# Mutating a minibinder against a Micromonospora globin

The target is a globin from Micromonospora.

Target sequence: MSVQEVVGQWLRLVVADAELSPYLIGVDLERLGAHLAAGLAAAVDGQPATDPWRGFGLSEEQHRRVVDYLAGVLWALDEPDDRIARARRAFAGEVGA

Starting binder: MEREELERELRRFREALIRKLKRQIRKLLKEYPDSEEIRRFADNALRIAEYPEVPLVELIEIIFEIRELVERIIRRAARERAQ

Here is the predicted structure of the unmutated complex.
């Protein structure tokens, strides 16, 4: 898995989403991408990861939508289910029951 | 120009998602051939996937509904066994 490829596709999906794209106005996408790649790499290795989306003021539903896009990209690239689950937890849109 | 390239990439990604979704649904139907719940889910998911106006994120949500459905079926079977 190439984390750079995943993050590139992830950001393209978010940019194309009319509900989410307004949050990216004025954002240095190259810098954001680097932070997301670092977080994703840590997450798939089972290590603590920082979620760069946390500071964007997204609602709970919007944050979940952002993370769903990541999961969709990983799934489309045939990544293992346990790796997808780790990535989802690291970027925390889930509320544990 | 950049917009057109983005739209092409999104279309390609959507097609890849739908292709894999169909493979997963076929596998699910083969694995649980007698489950009406799975059959009903599969029919609905395939119908939704045929409409290009469905937002991409909703297709992704269908993918995760598969996992929840399977887990529910497994849990029900385990509960029935563990009287």
């Amino acid at each position: 898995m190439s984390v750079q490829e995943v993050v590139g596709q992830w950001l393209r999906l978010v940019v194309a989403d009319a509900e989410l794209s307004p949050y990216l106005i004025g954002v240095d996408l190259e810098r954001l991408g680097a932070h997301l790649a670092a977080g994703l790499a840590a997450a798939v290795d089972g290590q603590p990861a920082t979620d760069p989306w946390r500071g964007f003021g997204l609602s709970e539903e919007q944050h979940r939508r952002v993370v769903d896009y990541l999961a969709g990209v990983l799934w489309a690239l045939d990544e293992p289910d346990d790796r997808i689950a780790r990535a989802r937890r690291a970027f925390a849109g889930e509320v544990g029951a | 120009m950049e917009r057109e390239e983005l739209e092409r990439e999104l279309r390609r990604f959507r097609e890849a998602l739908i292709r894999k979704l169909k493979r997963q649904i076929r596998k699910l139907l083969k694995e649980y051939p007698d489950s009406e719940e799975i059959r009903r889910f599969a029919d609905n998911a395939l119908r939704i996937a045929e409409y290009p106006e469905v937002p991409l994120v909703e297709l992704i949500e269908i993918i995760f509904e598969i996992r929840e459905l399977v887990e529910r079926i497994i849990r029900r079977a385990a509960r029935e066994r563990a009287q």

Every structure and effect on binding here is a computed estimate, not a measurement.

## Variant 1

Q: The starting binder is the first template, the design to beat. What if its leucine 17 changes to arginine and phenylalanine 64 to tyrosine?

A: This is expected to hurt greatly. In the template, Leu17 rests on target Trp75, and Phe64 on target Ala71 and Ile84. The variant has no reliable placement, perhaps because polar groups intrude on nonpolar contacts. The template stays.

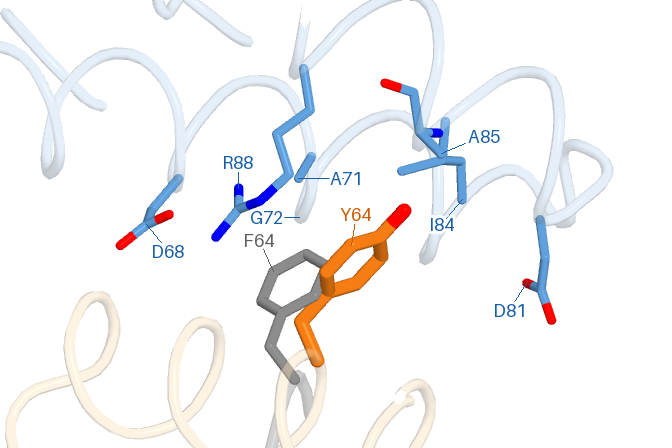
Phenylalanine 64 (gray, old) to tyrosine (orange, new), with target residues in blue, including Ala71 and Ile84. Only one of the repeated predictions is pictured each time, with dashes for its possible hydrogen bonds; the discussion ignores those that don't recur across predictions.

## Variant 2

Q: What follows from mutating phenylalanine 13 to asparagine and phenylalanine 64 to lysine?

A: Predicted binding suffers badly, so both are dropped. Binder Phe13 lies against target Gln9, Leu13, Val73 and Ala76, a mostly hydrophobic patch. With both rings replaced by polar side chains, no convincing complex forms, though neither mutation can be blamed alone.

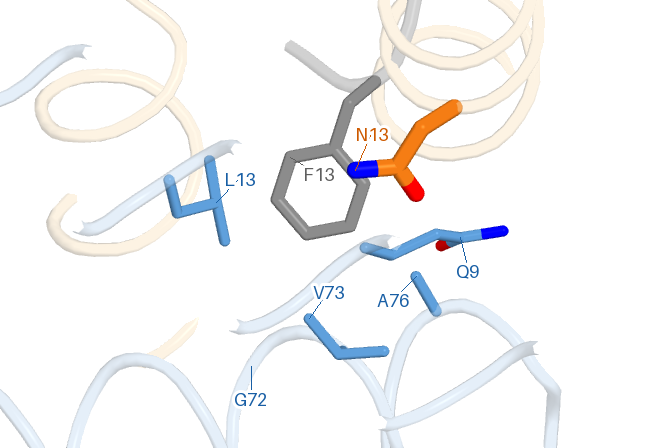
Phenylalanine 13 to asparagine, beside target Gln9, Leu13, Val73 and Ala76.

## Variant 3

Q: How about phenylalanine 64 to glutamate with arginine 67 to leucine?

A: The pair is expected to hurt and is discarded. Removing binder Arg67 could ease repulsion from target Arg88, but sacrifices its contact with target Asp81, while glutamate brings charge to a nonpolar spot. The variant's position is too uncertain to confirm this reasoning.

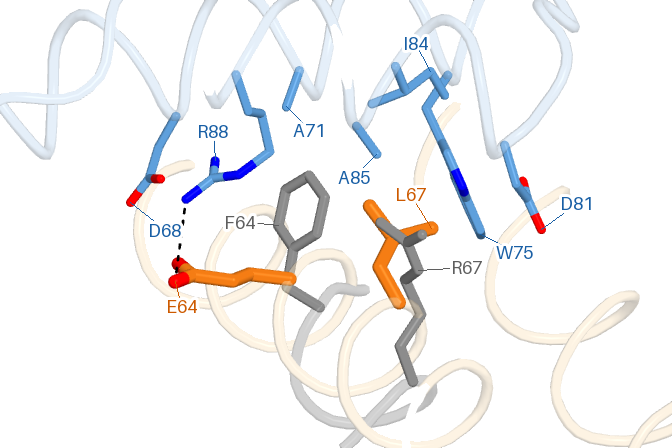
Phenylalanine 64 to glutamate and arginine 67 to leucine, near target Ala71, Asp81, Ile84 and Arg88.

## Variant 4

Q: What comes of changing valine 57 to glutamine and glutamate 61 to arginine?

A: Little change is expected, and the template stands. Binder Val57 touches target Arg65 and Tyr69; glutamine keeps the former but trades the latter for a hydrogen bond to target Asp68. Binder Arg61 ends Glu61's like-charge pairing with that aspartate but finds no lasting partner.

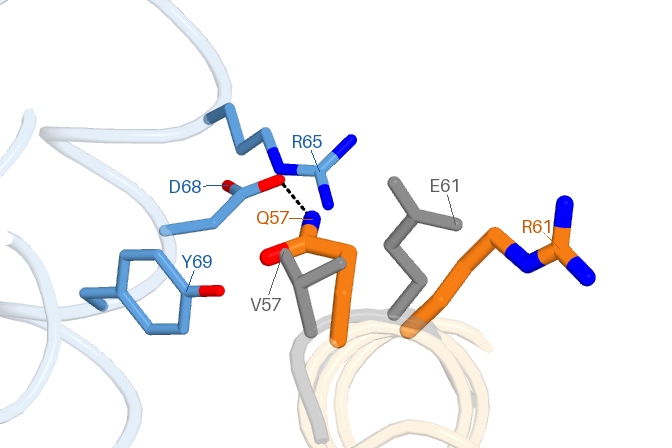
Valine 57 to glutamine and glutamate 61 to arginine, with target Arg65, Asp68 and Tyr69.

## Variant 5

Q: Suppose phenylalanine 13 goes to glutamate and isoleucine 63 to tyrosine. What then?

A: These are expected to hurt severely, and neither is kept. The binder cannot be placed reliably. A carboxylate probably suits Phe13's hydrophobic patch poorly, though tyrosine may also disturb Ile63's fit against target Trp75.

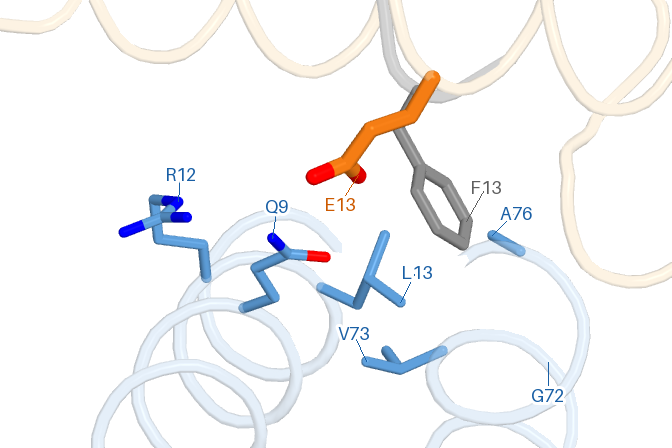
Phenylalanine 13 to glutamate, facing target Leu13, Val73 and Ala76.

## Variant 6

Q: What is the effect of valine 57 to isoleucine plus phenylalanine 64 to leucine?

A: Together they are expected to help, and this becomes the template. Binder Ile57 retains target Arg65 and Tyr69 with a larger side chain. Leu64 keeps target Ala71 and exchanges Ile84 for Asp68, which binder Glu61 now also touches. Both positions stay hydrophobic, and either may fit more snugly.

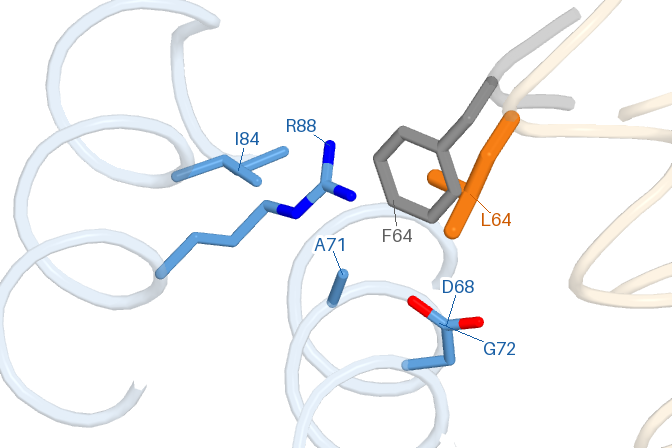
Phenylalanine 64 to leucine, among target Asp68, Ala71 and Ile84.

## Variant 7

Q: How do leucine 6 to isoleucine and leucine 17 to glutamine fare?

A: They are expected to hurt a great deal and are dropped. Binder position 6 loses target Arg12. Leu17 covers target Trp75 and Ala76, whereas glutamine gives up Ala76 and hydrogen-bonds to the target's Gly72 backbone. That bond apparently cannot repay the lost packing.

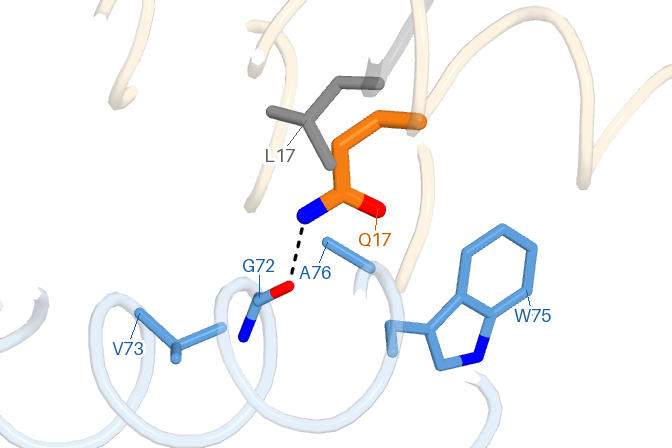
Leucine 17 to glutamine, by target Gly72, Trp75 and Ala76.

## Variant 8

Q: What does glutamine 24 to lysine do alone?

A: Lysine is expected to help and joins the template. Both side chains only graze target Trp75, so the contacts do not explain the gain. Attraction to the target's acidic Asp78 and Asp81 is one possibility.

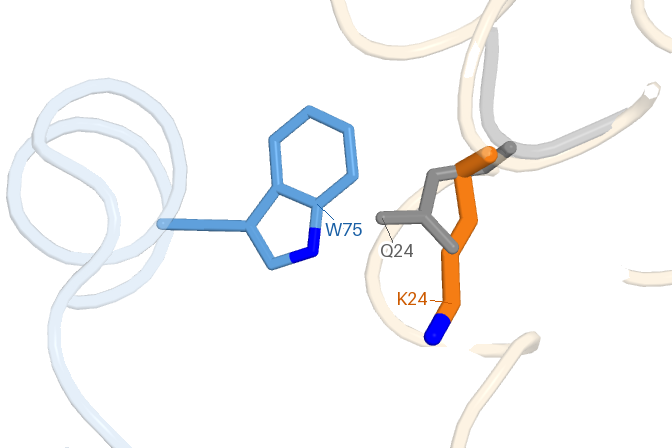
Glutamine 24 to lysine, near target Trp75.

## Variant 9

Q: What happens with phenylalanine 13 to glutamate and leucine 64 to lysine?

A: Predicted binding falls sharply, leaving the template unchanged. No dependable complex emerges. Charges replace hydrophobic side chains that cover target Leu13, Val73 and Ala71, and stripping water from those charges is probably costly.

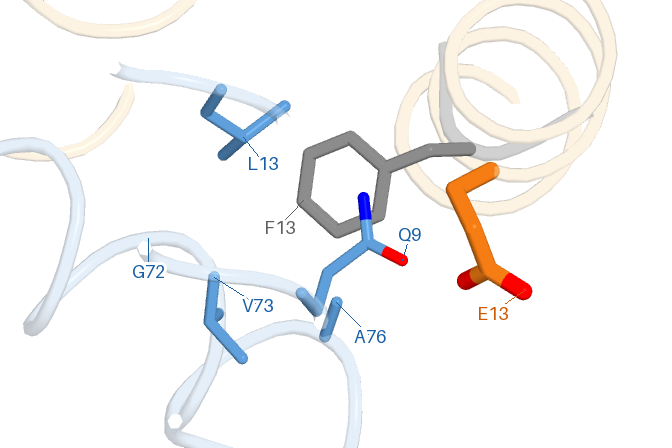
Phenylalanine 13 to glutamate, overlaid on the template's pose, with target Leu13, Val73 and Ala76.

## Variant 10

Q: And phenylalanine 13 to methionine by itself?

A: It is expected to hurt, so phenylalanine stays. Methionine keeps target Leu13 and Val73 but loses Gln9 and Ala76. Binder Leu10 leaves target Leu13 and Ala16, and binder Lys20 loses its hydrogen bond to the target's Trp75 backbone. New contacts from binder Ala16, Leu17 and Arg23 to target Ala76, Gly72 and Asp78, respectively, seem not to compensate.

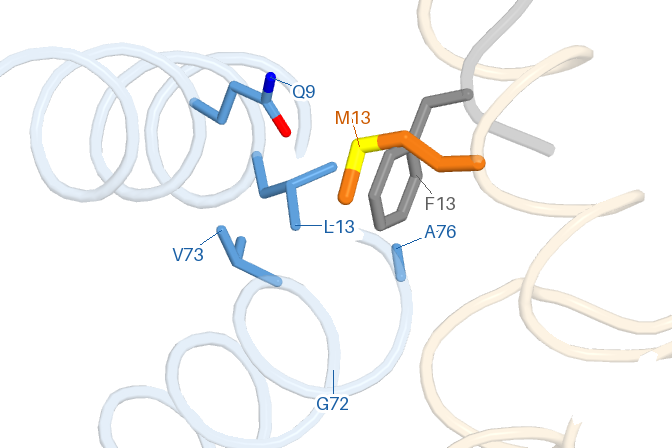
Phenylalanine 13 to methionine, against target Gln9, Leu13, Val73 and Ala76.

## Variant 11

Q: Where do leucine 10 to methionine and isoleucine 60 to lysine lead?

A: The combination is expected to hurt badly and is set aside. In the template, Leu10 meets target Leu13 and Ala16, and Ile60 meets target Tyr69 and Gly72. The variant lacks a trustworthy placement, plausibly because that ring and glycine offer lysine's charge little compensation.

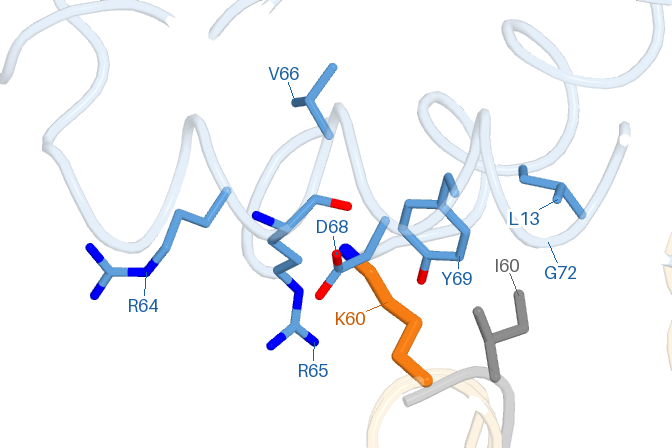
Isoleucine 60 to lysine, overlaid on the template's pose, near target Asp68, Tyr69 and Gly72.

## Variant 12

Q: What results from phenylalanine 13 to isoleucine with leucine 56 to isoleucine?

A: This pair is expected to help and makes the new template. Binder Ile13 keeps only target Gln9 and Leu13, but Ile56 settles against target Leu13 and Tyr69, where Leu56 merely brushed Leu13. The surrounding contacts shift as in variant 10, which hints that Ile56 or Ile13's branched shape makes the difference; neither is tested alone.

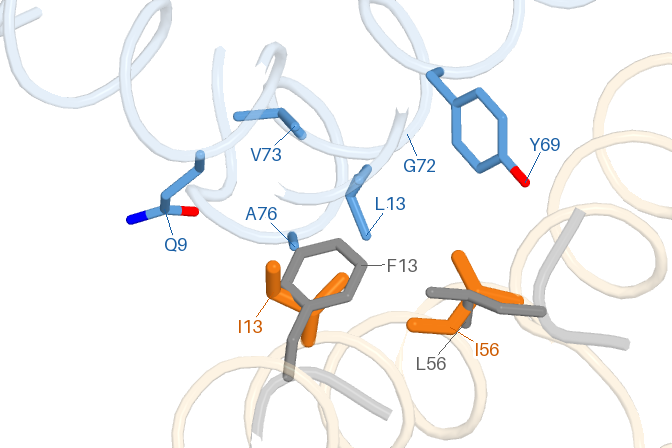
Phenylalanine 13 and leucine 56 each to isoleucine, with target Gln9, Leu13 and Tyr69.

## Variant 13

Q: How does isoleucine 63 to leucine compare?

A: It is expected neither to help nor to hurt, and is not adopted. Either isomer lies on target Trp75, and binder Ile60 loses its contact with that ring at no apparent cost.

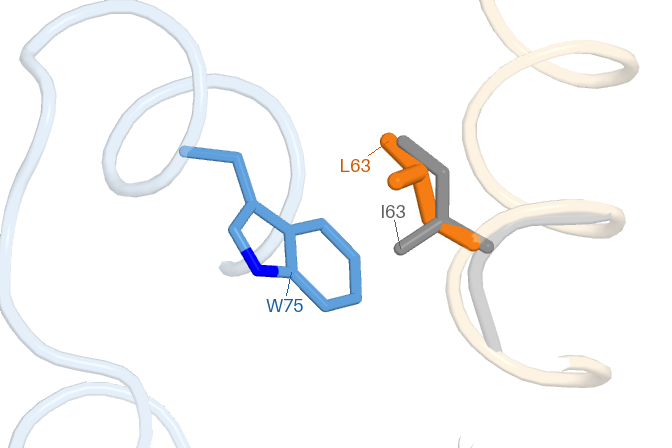
Isoleucine 63 to leucine, beside target Trp75.

## Variant 14

Q: What about arginine 14 to lysine and lysine 20 to asparagine?

A: Predicted binding holds level, so the template remains. Binder position 14 has no stable target contact either way. Asn20 still touches target Trp75, and a hydrogen bond to its backbone may offset the lost salt bridge with target Asp78.

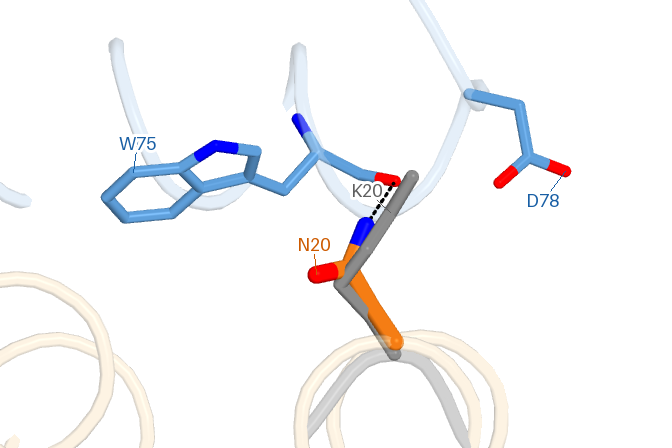
Lysine 20 to asparagine, with target Trp75 and Asp78.

## Variant 15

Q: What if arginine 11 to glutamate accompanies isoleucine 63 to leucine?

A: No real difference is expected, and neither is retained. Binder position 11 engages nothing on the target with either charge, while Leu63 maintains the contact with target Trp75. Binder Ile60 again leaves that ring, and Leu10 regains target Leu13.

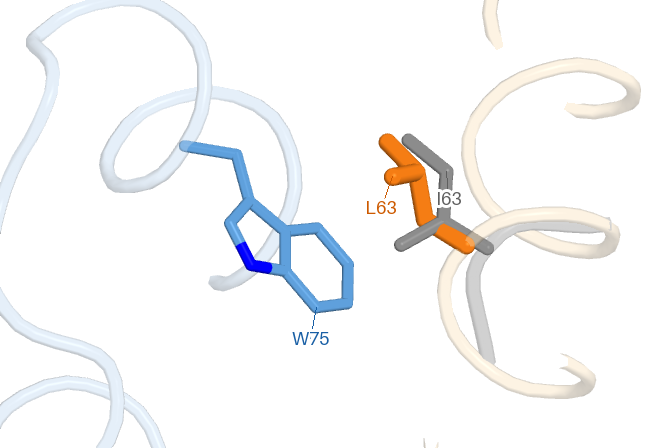
Isoleucine 63 to leucine, next to target Trp75.

## Variant 16

Q: How does the design respond to lysine 24 to isoleucine and isoleucine 57 to glutamate?

A: The mutations are expected to hurt and are dropped. In the current template Lys24 forms a salt bridge with target Asp81, which isoleucine cannot make. Glu57 pairs with target Arg65 but forfeits Ile57's packing on target Arg65 and Tyr69. Either loss could be responsible.

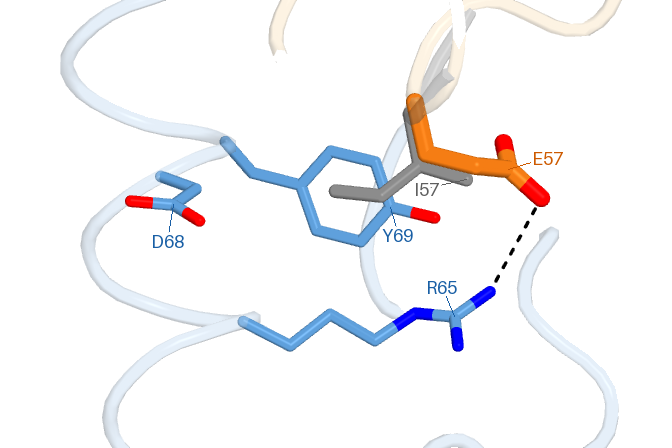
Isoleucine 57 to glutamate, by target Arg65, Asp68 and Tyr69.

## Variant 17

Q: What do lysine 24 to arginine and isoleucine 60 to methionine bring?

A: They are expected to hurt heavily, so the template holds. No credible complex is found. Arginine preserves the charge facing target Asp81, so suspicion falls, without proof, on flexible methionine replacing Ile60, which nestles among target Asp68, Tyr69, Gly72 and Trp75.

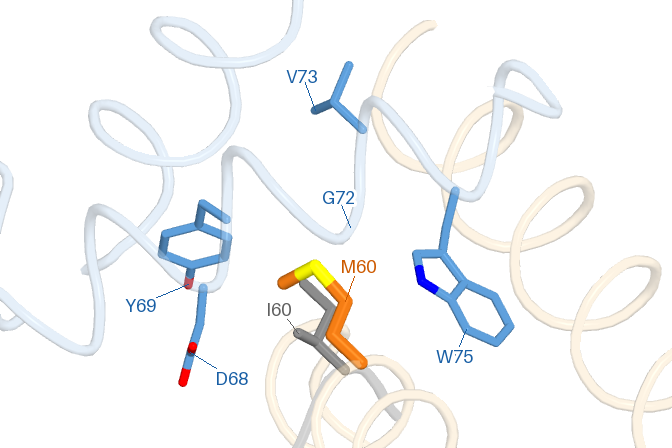
Isoleucine 60 to methionine, amid target Asp68, Tyr69, Gly72 and Trp75.

## Variant 18

Q: What is the effect of isoleucine 38 to valine?

A: It is expected to be neutral and is not carried forward. This position lies in the binder's second helix, where neither side chain makes lasting contact with the target.

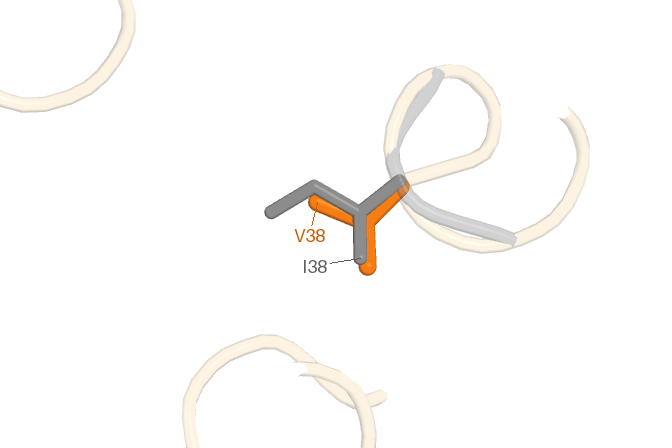
Isoleucine 38 to valine, with no target residue near enough to draw.

## Variant 19

Q: How does leucine 17 to phenylalanine fare?

A: Phenylalanine is expected to hurt greatly and is rejected. It touches target Gly72, Trp75 and Ala76 just as leucine does, but binder Ile13, Ala16 and Arg23 lose target Leu13, Ala76 and Asp78, respectively. The bulkier ring may displace the first helix, outweighing binder Lys20's regained backbone hydrogen bond and Arg67's new salt bridge with target Asp81.

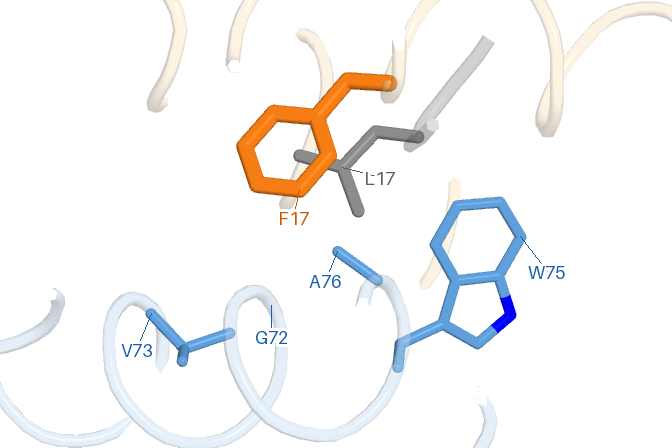
Leucine 17 to phenylalanine, against target Gly72, Trp75 and Ala76.

## What this target wants

The best design is variant 12: MEREELERELRRIREALIRKLKRKIRKLLKEYPDSEEIRRFADNALRIAEYPEVPIIELIEIILEIRELVERIIRRAARERAQ

It carries phenylalanine 13 to isoleucine, glutamine 24 to lysine, leucine 56 to isoleucine, valine 57 to isoleucine and phenylalanine 64 to leucine. Relative to the start, these are together expected to help greatly.

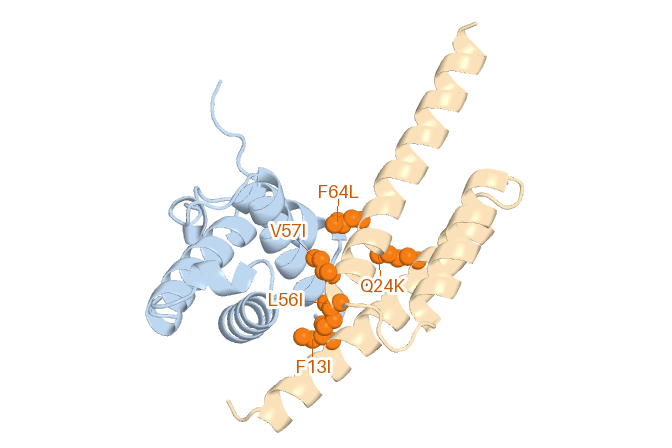
The final complex, with the target pale blue, the binder pale orange and mutated side chains as orange spheres.

The predictions favor branched aliphatic side chains on the binder's first and third helices. Ile13 and Ile56 cover target Leu13, while Leu17, Ile57, Ile60 and Leu64 line the target helix from Arg65 to Ala76. Binder position 63 accepts isoleucine or leucine against target Trp75. Beside this core, the binder's positive Lys20, Arg23 and Lys24 meet target Asp78 and Asp81, although asparagine appears acceptable at 20.

The predictions disfavor phenylalanine at binder position 17 and methionine at 13, each tested alone. On the weaker evidence of paired mutations, they also disfavor methionine at 60 and polar or charged side chains at 13, 17, 60 and 64.